The chemical problem at this site was to cover exposed hydrocarbon, including two phenylalanine rings and a pair of prolines, while accommodating the hydroxyls and charges scattered around it. The target was a bacterial thioredoxin-like fold domain-containing protein, possibly a single domain of it.

Target sequence: MEIKVLGPGCPKCHETEKLVREVVAEKGVDARVVKVSDFQEIARMGVFSTPAVAVDGVVKCVGKVPAKAEIAAWING

The starting 77-residue minibinder: SAYDRAVARVAQAPPEIQRMAFRAMAGAREMLRDLLNGDLPPPFRSVTMDDIIDEARQNLEIVLTYYEIKRAEAANQ

Binder helix 3 lay across target F39, I42, A43 and F48, and helix 2 added M20 and A24 against F48. The binder loop between them met target P11, K12 and E15.

All structures and outcomes here were computed rather than measured, with binding predicted from a model's scoring of the interface. Each design was made from, and compared with, the best one so far, called the parent.

## Design 1: I62M

I62M was predicted to bind far worse. From binder helix 3, isoleucine had nestled among target F39, I42, A43 and F48. Methionine kept F39 and I42 but exchanged the others for T50. Binder N59 also lost its hydrogen bond to target T50, and binder T65 its contact with A43, suggesting that the longer, unbranched chain disturbed how the helix sat.

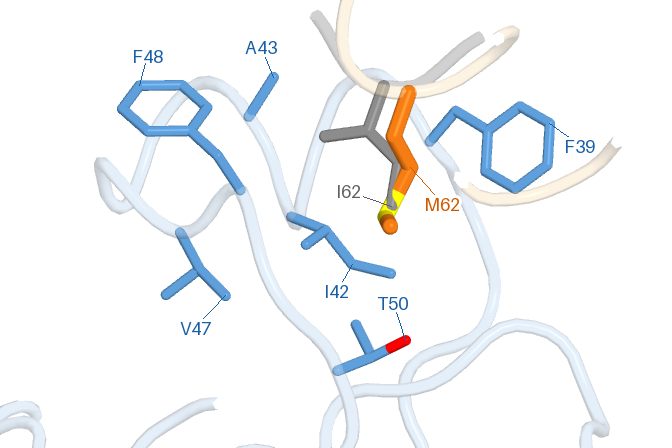
I62M, with the old side chain gray, the new one orange, and target F39, I42, A43, V47, F48 and T50 blue. Throughout, dashed lines are the polar contacts of just the one model drawn; the text follows the consensus of the predictions, so the two can differ.

## Design 2: F44W and I69V

F44W with I69V gave a much poorer predicted binder. In the binder loop, tryptophan retained target P11, K12 and E15 and added V65. On helix 3, the shorter valine left target R44 and only grazed Q40. Either the bulkier ring or the lost packing could have been responsible.

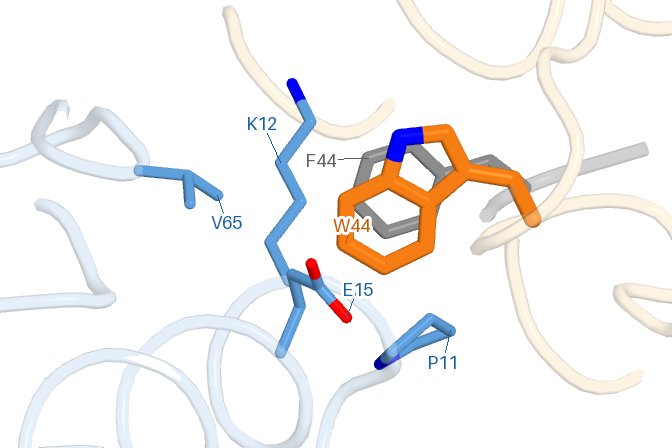
F44W beside target P11, K12, E15 and V65.

## Design 3: R23Y and E30R

Together, R23Y and E30R were predicted to be harmless but no help, and were not kept. Both sat on binder helix 2, at the rim of the interface. Position 23 brushed target S49 before and after, while position 30 traded a faint contact with target K12 for one with G63. Binder E55 gained a salt bridge to K12, without net benefit.

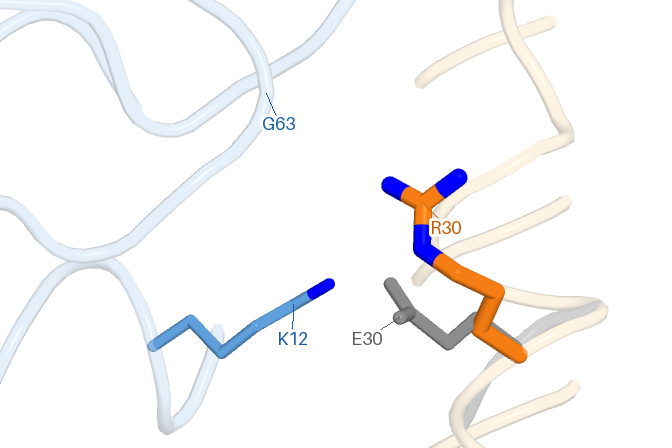
E30R with target K12 and G63.

## Design 4: A24S

A24S was predicted to bind better, and this design became the parent. Serine preserved alanine's packing from helix 2 onto target F48 and added a backbone hydrogen bond to S49. Elsewhere, binder N59 gained a hydrogen bond to the target T50 backbone, and binder E55 a salt bridge to K12. A small polar residue plausibly let the binder settle against this target loop and satisfy more of its polar groups.

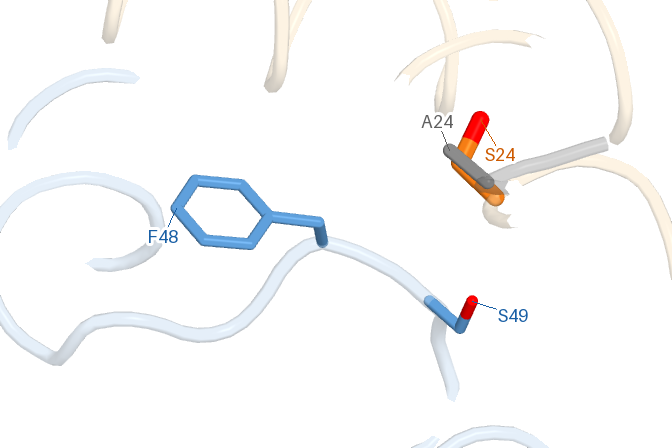
A24S next to target F48 and S49.

## Design 5: A26E

A26E left predicted binding about the same and was dropped. Neither residue at this helix 2 position made steady contact with the target, so the new charge probably just met water.

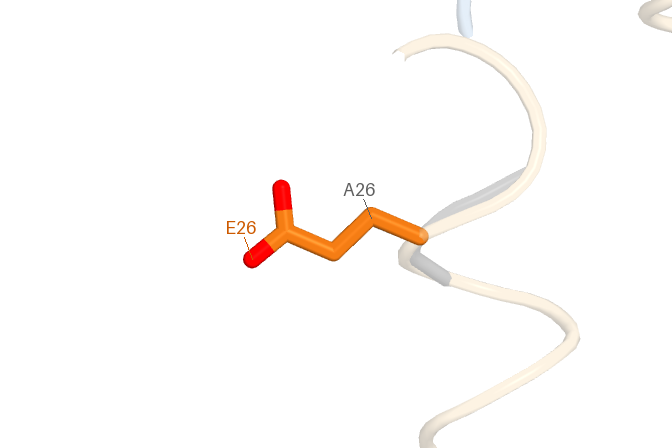
A26E, with no target residue near enough to draw.

## Design 6: I62L

I62L was inferior by the score. Leucine touched the same target residues as isoleucine, namely F39, I42, A43 and F48, while binder E55 shifted its packing from target C10 to K12. Since methionine had also fared poorly, hydrophobicity alone seemed insufficient here. Isoleucine's branch close to the backbone may have matched the surface best.

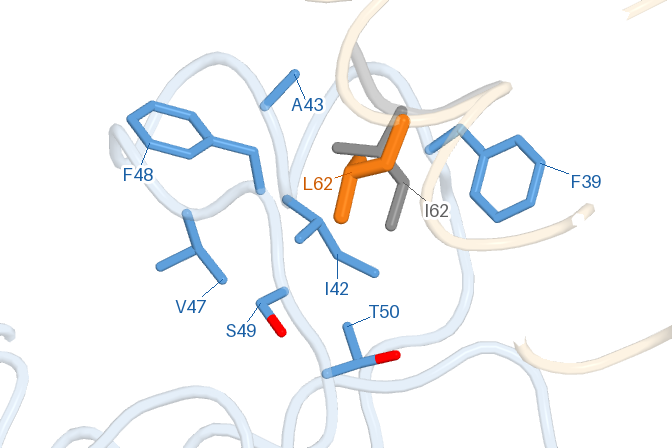
I62L among target residues including F39, I42, A43 and F48.

## Design 7: E61S

E61S was expected to bind about as well as the parent, which stayed in place. Serine on helix 3 still rested against target F39, so this contact apparently needed neither glutamate's length nor its charge.

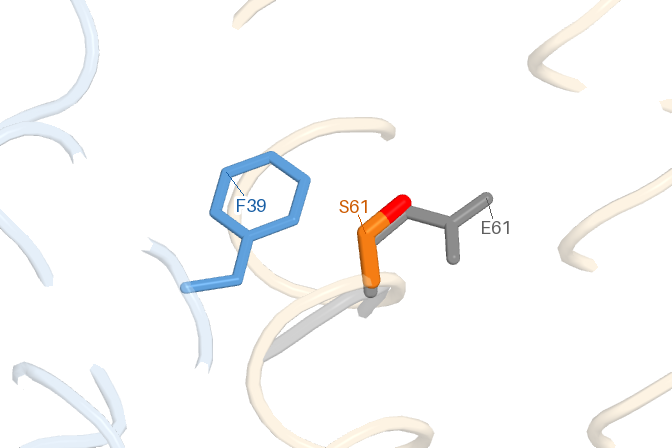
E61S beside target F39.

## Design 8: M20I

M20I was predicted to be harmless, though it was not adopted. Like methionine, isoleucine reached from helix 2 to target F48, and either nonpolar shape seemed adequate for covering the ring.

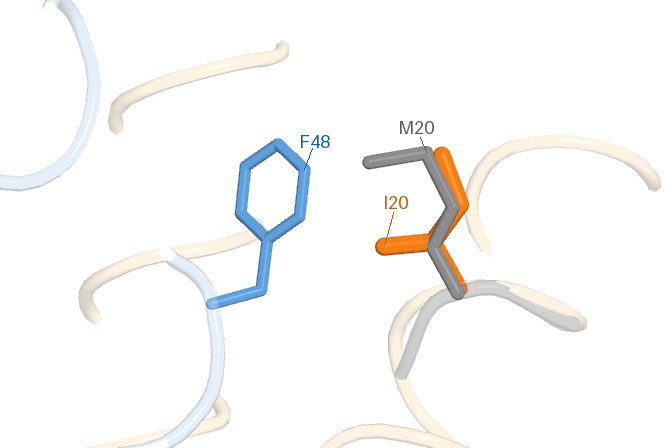
M20I with target F48.

## Design 9: M20R

M20R was expected to be a weaker binder. Arginine also packed against target F48, so the contacts alone did not explain the decline. Given the tolerance for isoleucine, a likely cost was bringing a charged, strongly hydrated group into a hydrophobic patch.

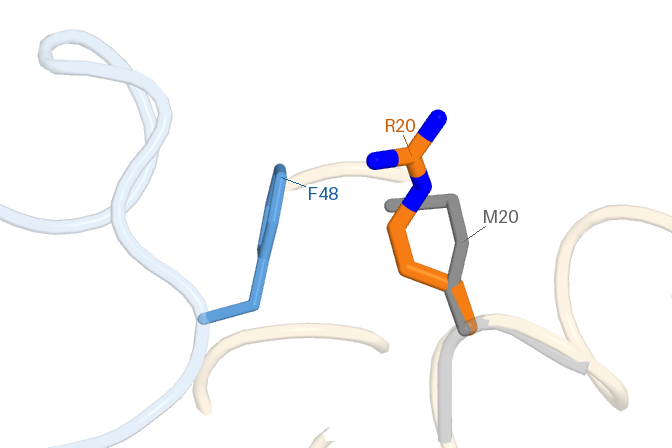
M20R with target F48.

## Design 10: L35Y and M49R

The pair L35Y and M49R was predicted to be helpful, and both joined S24 in the parent. Neither position 35 on helix 2 nor position 49 on helix 3 touched the target steadily, before or after. The contacts therefore offered no explanation, and neither substitution was tested alone. An effect on the binder's own fold was one possibility.

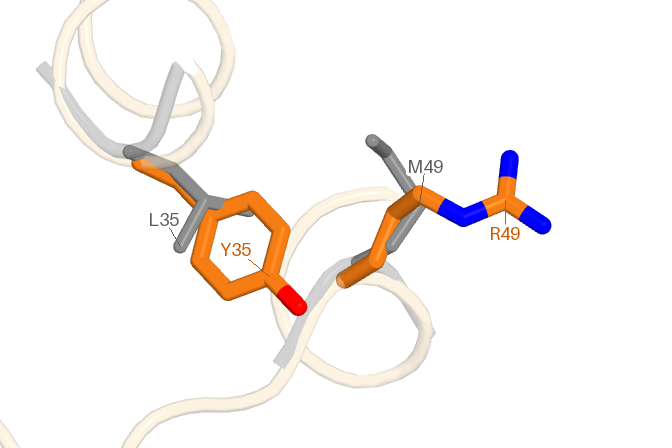
L35Y and M49R, with no target residue close enough to show.

## Design 11: M25T and E61S

Combining M25T with E61S made little difference to predicted binding, and the parent stood. Position 25 on helix 2 had no steady target partner as either residue, and binder S61 again maintained the contact with target F39.

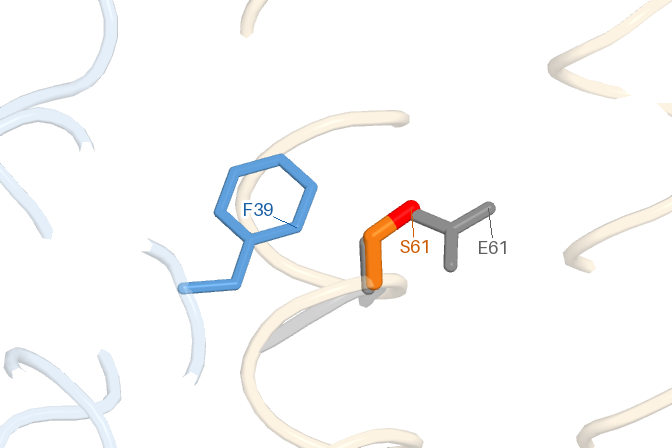
E61S, one of this pair, next to target F39.

## Design 12: D54E and E61S

D54E with E61S was level with the parent by the score and was set aside. Lengthening the acid at position 54 on helix 3 still produced no steady target contact. Binder S61 stayed on target F39, and binder Q58 picked up packing against that ring, to no evident advantage.

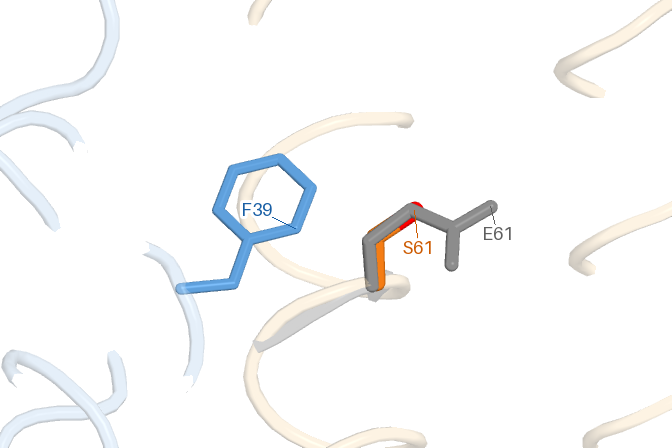
E61S and the neighboring target residue F39.

## Design 13: N37Q and D51E

N37Q and D51E were jointly predicted to be neutral, and neither was carried forward. Each lengthened a side chain by one methylene. Position 37 on helix 2 remained without a steady partner, while position 51 on helix 3 lost a glancing contact with target P11 that had probably contributed little.

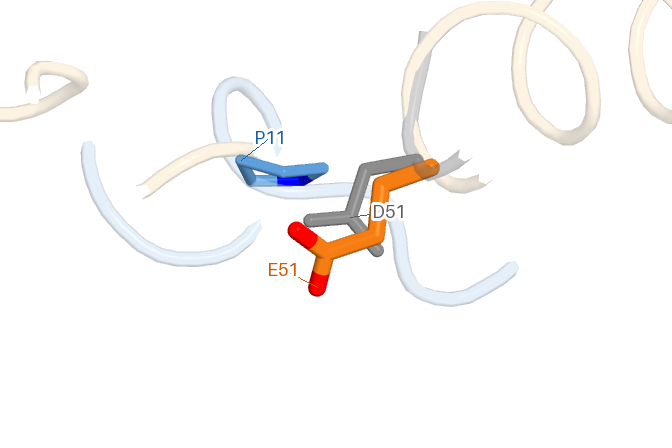
D51E near target P11.

## Design 14: E55R and V63L

E55R with V63L was predicted to be very harmful. The binder could no longer be placed with confidence, so only the old helix 3 contacts offered clues. E55 had packed against target C10 and paired with K12, where arginine would set two positive charges together. V63 had touched target F48, which a larger leucine might crowd. Either or both could have been at fault.

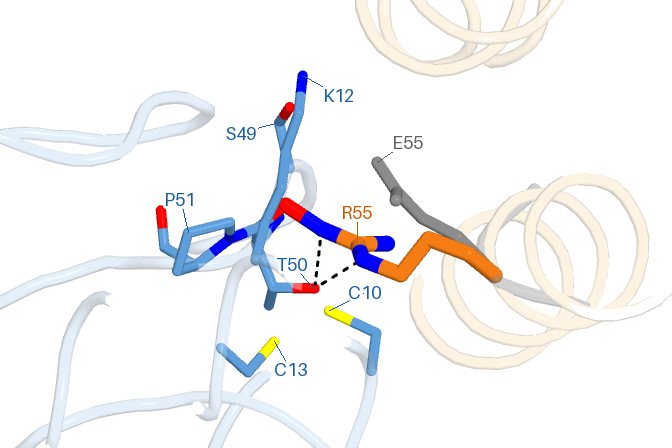
E55R with target C10, K12, C13, S49, T50 and P51.

## Design 15: E61S

Made alone in the current parent, E61S was neither a better nor a poorer predicted binder, and glutamate stayed. Packing against target F39 persisted once more, reinforcing the inference that this carboxylate was dispensable.

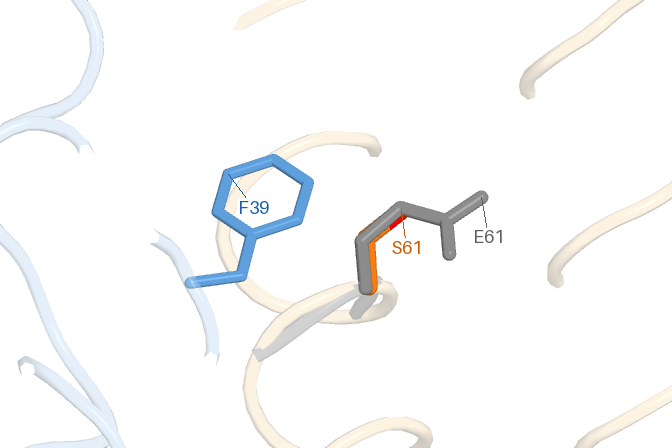
E61S alongside target F39.

## Design 16: S24F and P43N

The design carrying S24F and P43N was expected to be a far weaker binder, and its position on the target was too uncertain to interpret. Binder S24 had sat against target F48 with a backbone hydrogen bond to S49, a close approach that may have left no room for a phenyl ring. In the binder loop, P43 had rested on target E15, and losing proline's rigidity could also have mattered.

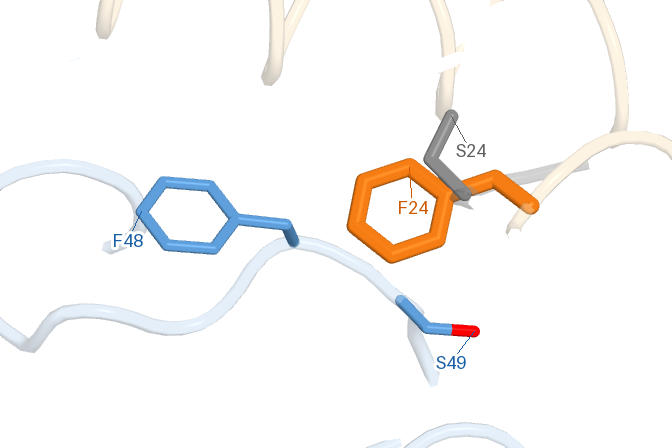
S24F with target F48 and S49.

## Design 17: E30R and Q58F

E30R with Q58F was predicted to bind better, and both were kept. On helix 3, the parent's glutamine had packed only against target P8, whereas phenylalanine reached G7, P8, S37, F39, I42 and T50. Binder E55 also moved its packing from target C10 to K12. Position 30 had no steady target contact before or after, so a ring filling a largely nonpolar hollow was the likelier explanation, although Q58F was never tested alone.

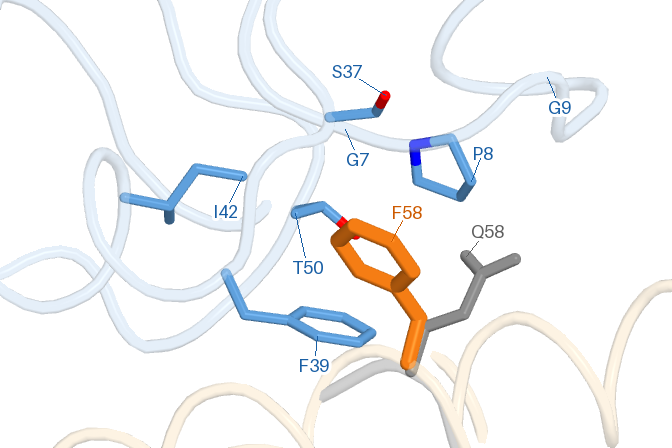
Q58F amid target G7, P8, G9, S37, F39, I42 and T50.

## What the predictions favored

Design 17 was the best overall. It carried A24S, E30R, L35Y, M49R and Q58F, had a confidently modelled interface, and was predicted to bind far better than the starting design.

Its sequence: SAYDRAVARVAQAPPEIQRMAFRSMAGARRMLRDYLNGDLPPPFRSVTRDDIIDEARFNLEIVLTYYEIKRAEAANQ

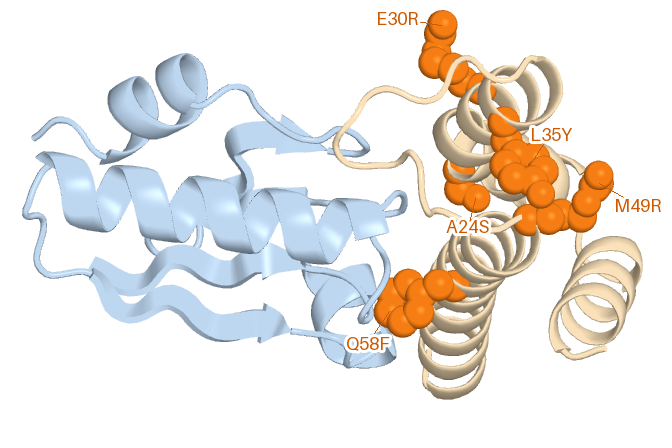
The final complex, with the target pale blue, the binder pale orange, and side chains that differ from the start as orange spheres.

The predictions favored a closely fitted hydrophobic center on binder helix 3, with phenylalanine at 58 between target P8, F39 and I42, and isoleucine at 62 against I42, A43 and F48. Binder V63, Y66 and a nonpolar residue at 20 completed the cover over target F48, and serine was preferred to alanine at 24.

Polar pairings bordered this center, with binder N59 hydrogen-bonded to target T50 and binder E55 opposite target K12. The binder loop residues P43, F44 and V47 covered target P11, K12 and E15. Position 61 and several peripheral sites tolerated change, while Y35 and R49 were favored as a pair for unexplained reasons.

The predictions argued against methionine or leucine at binder position 62 and arginine at 20. Less certainly, because these came in pairs, they also disfavored extra bulk at 24, 44 or 63, a positive charge at 55, a shorter side chain at 69, and the loss of proline at 43.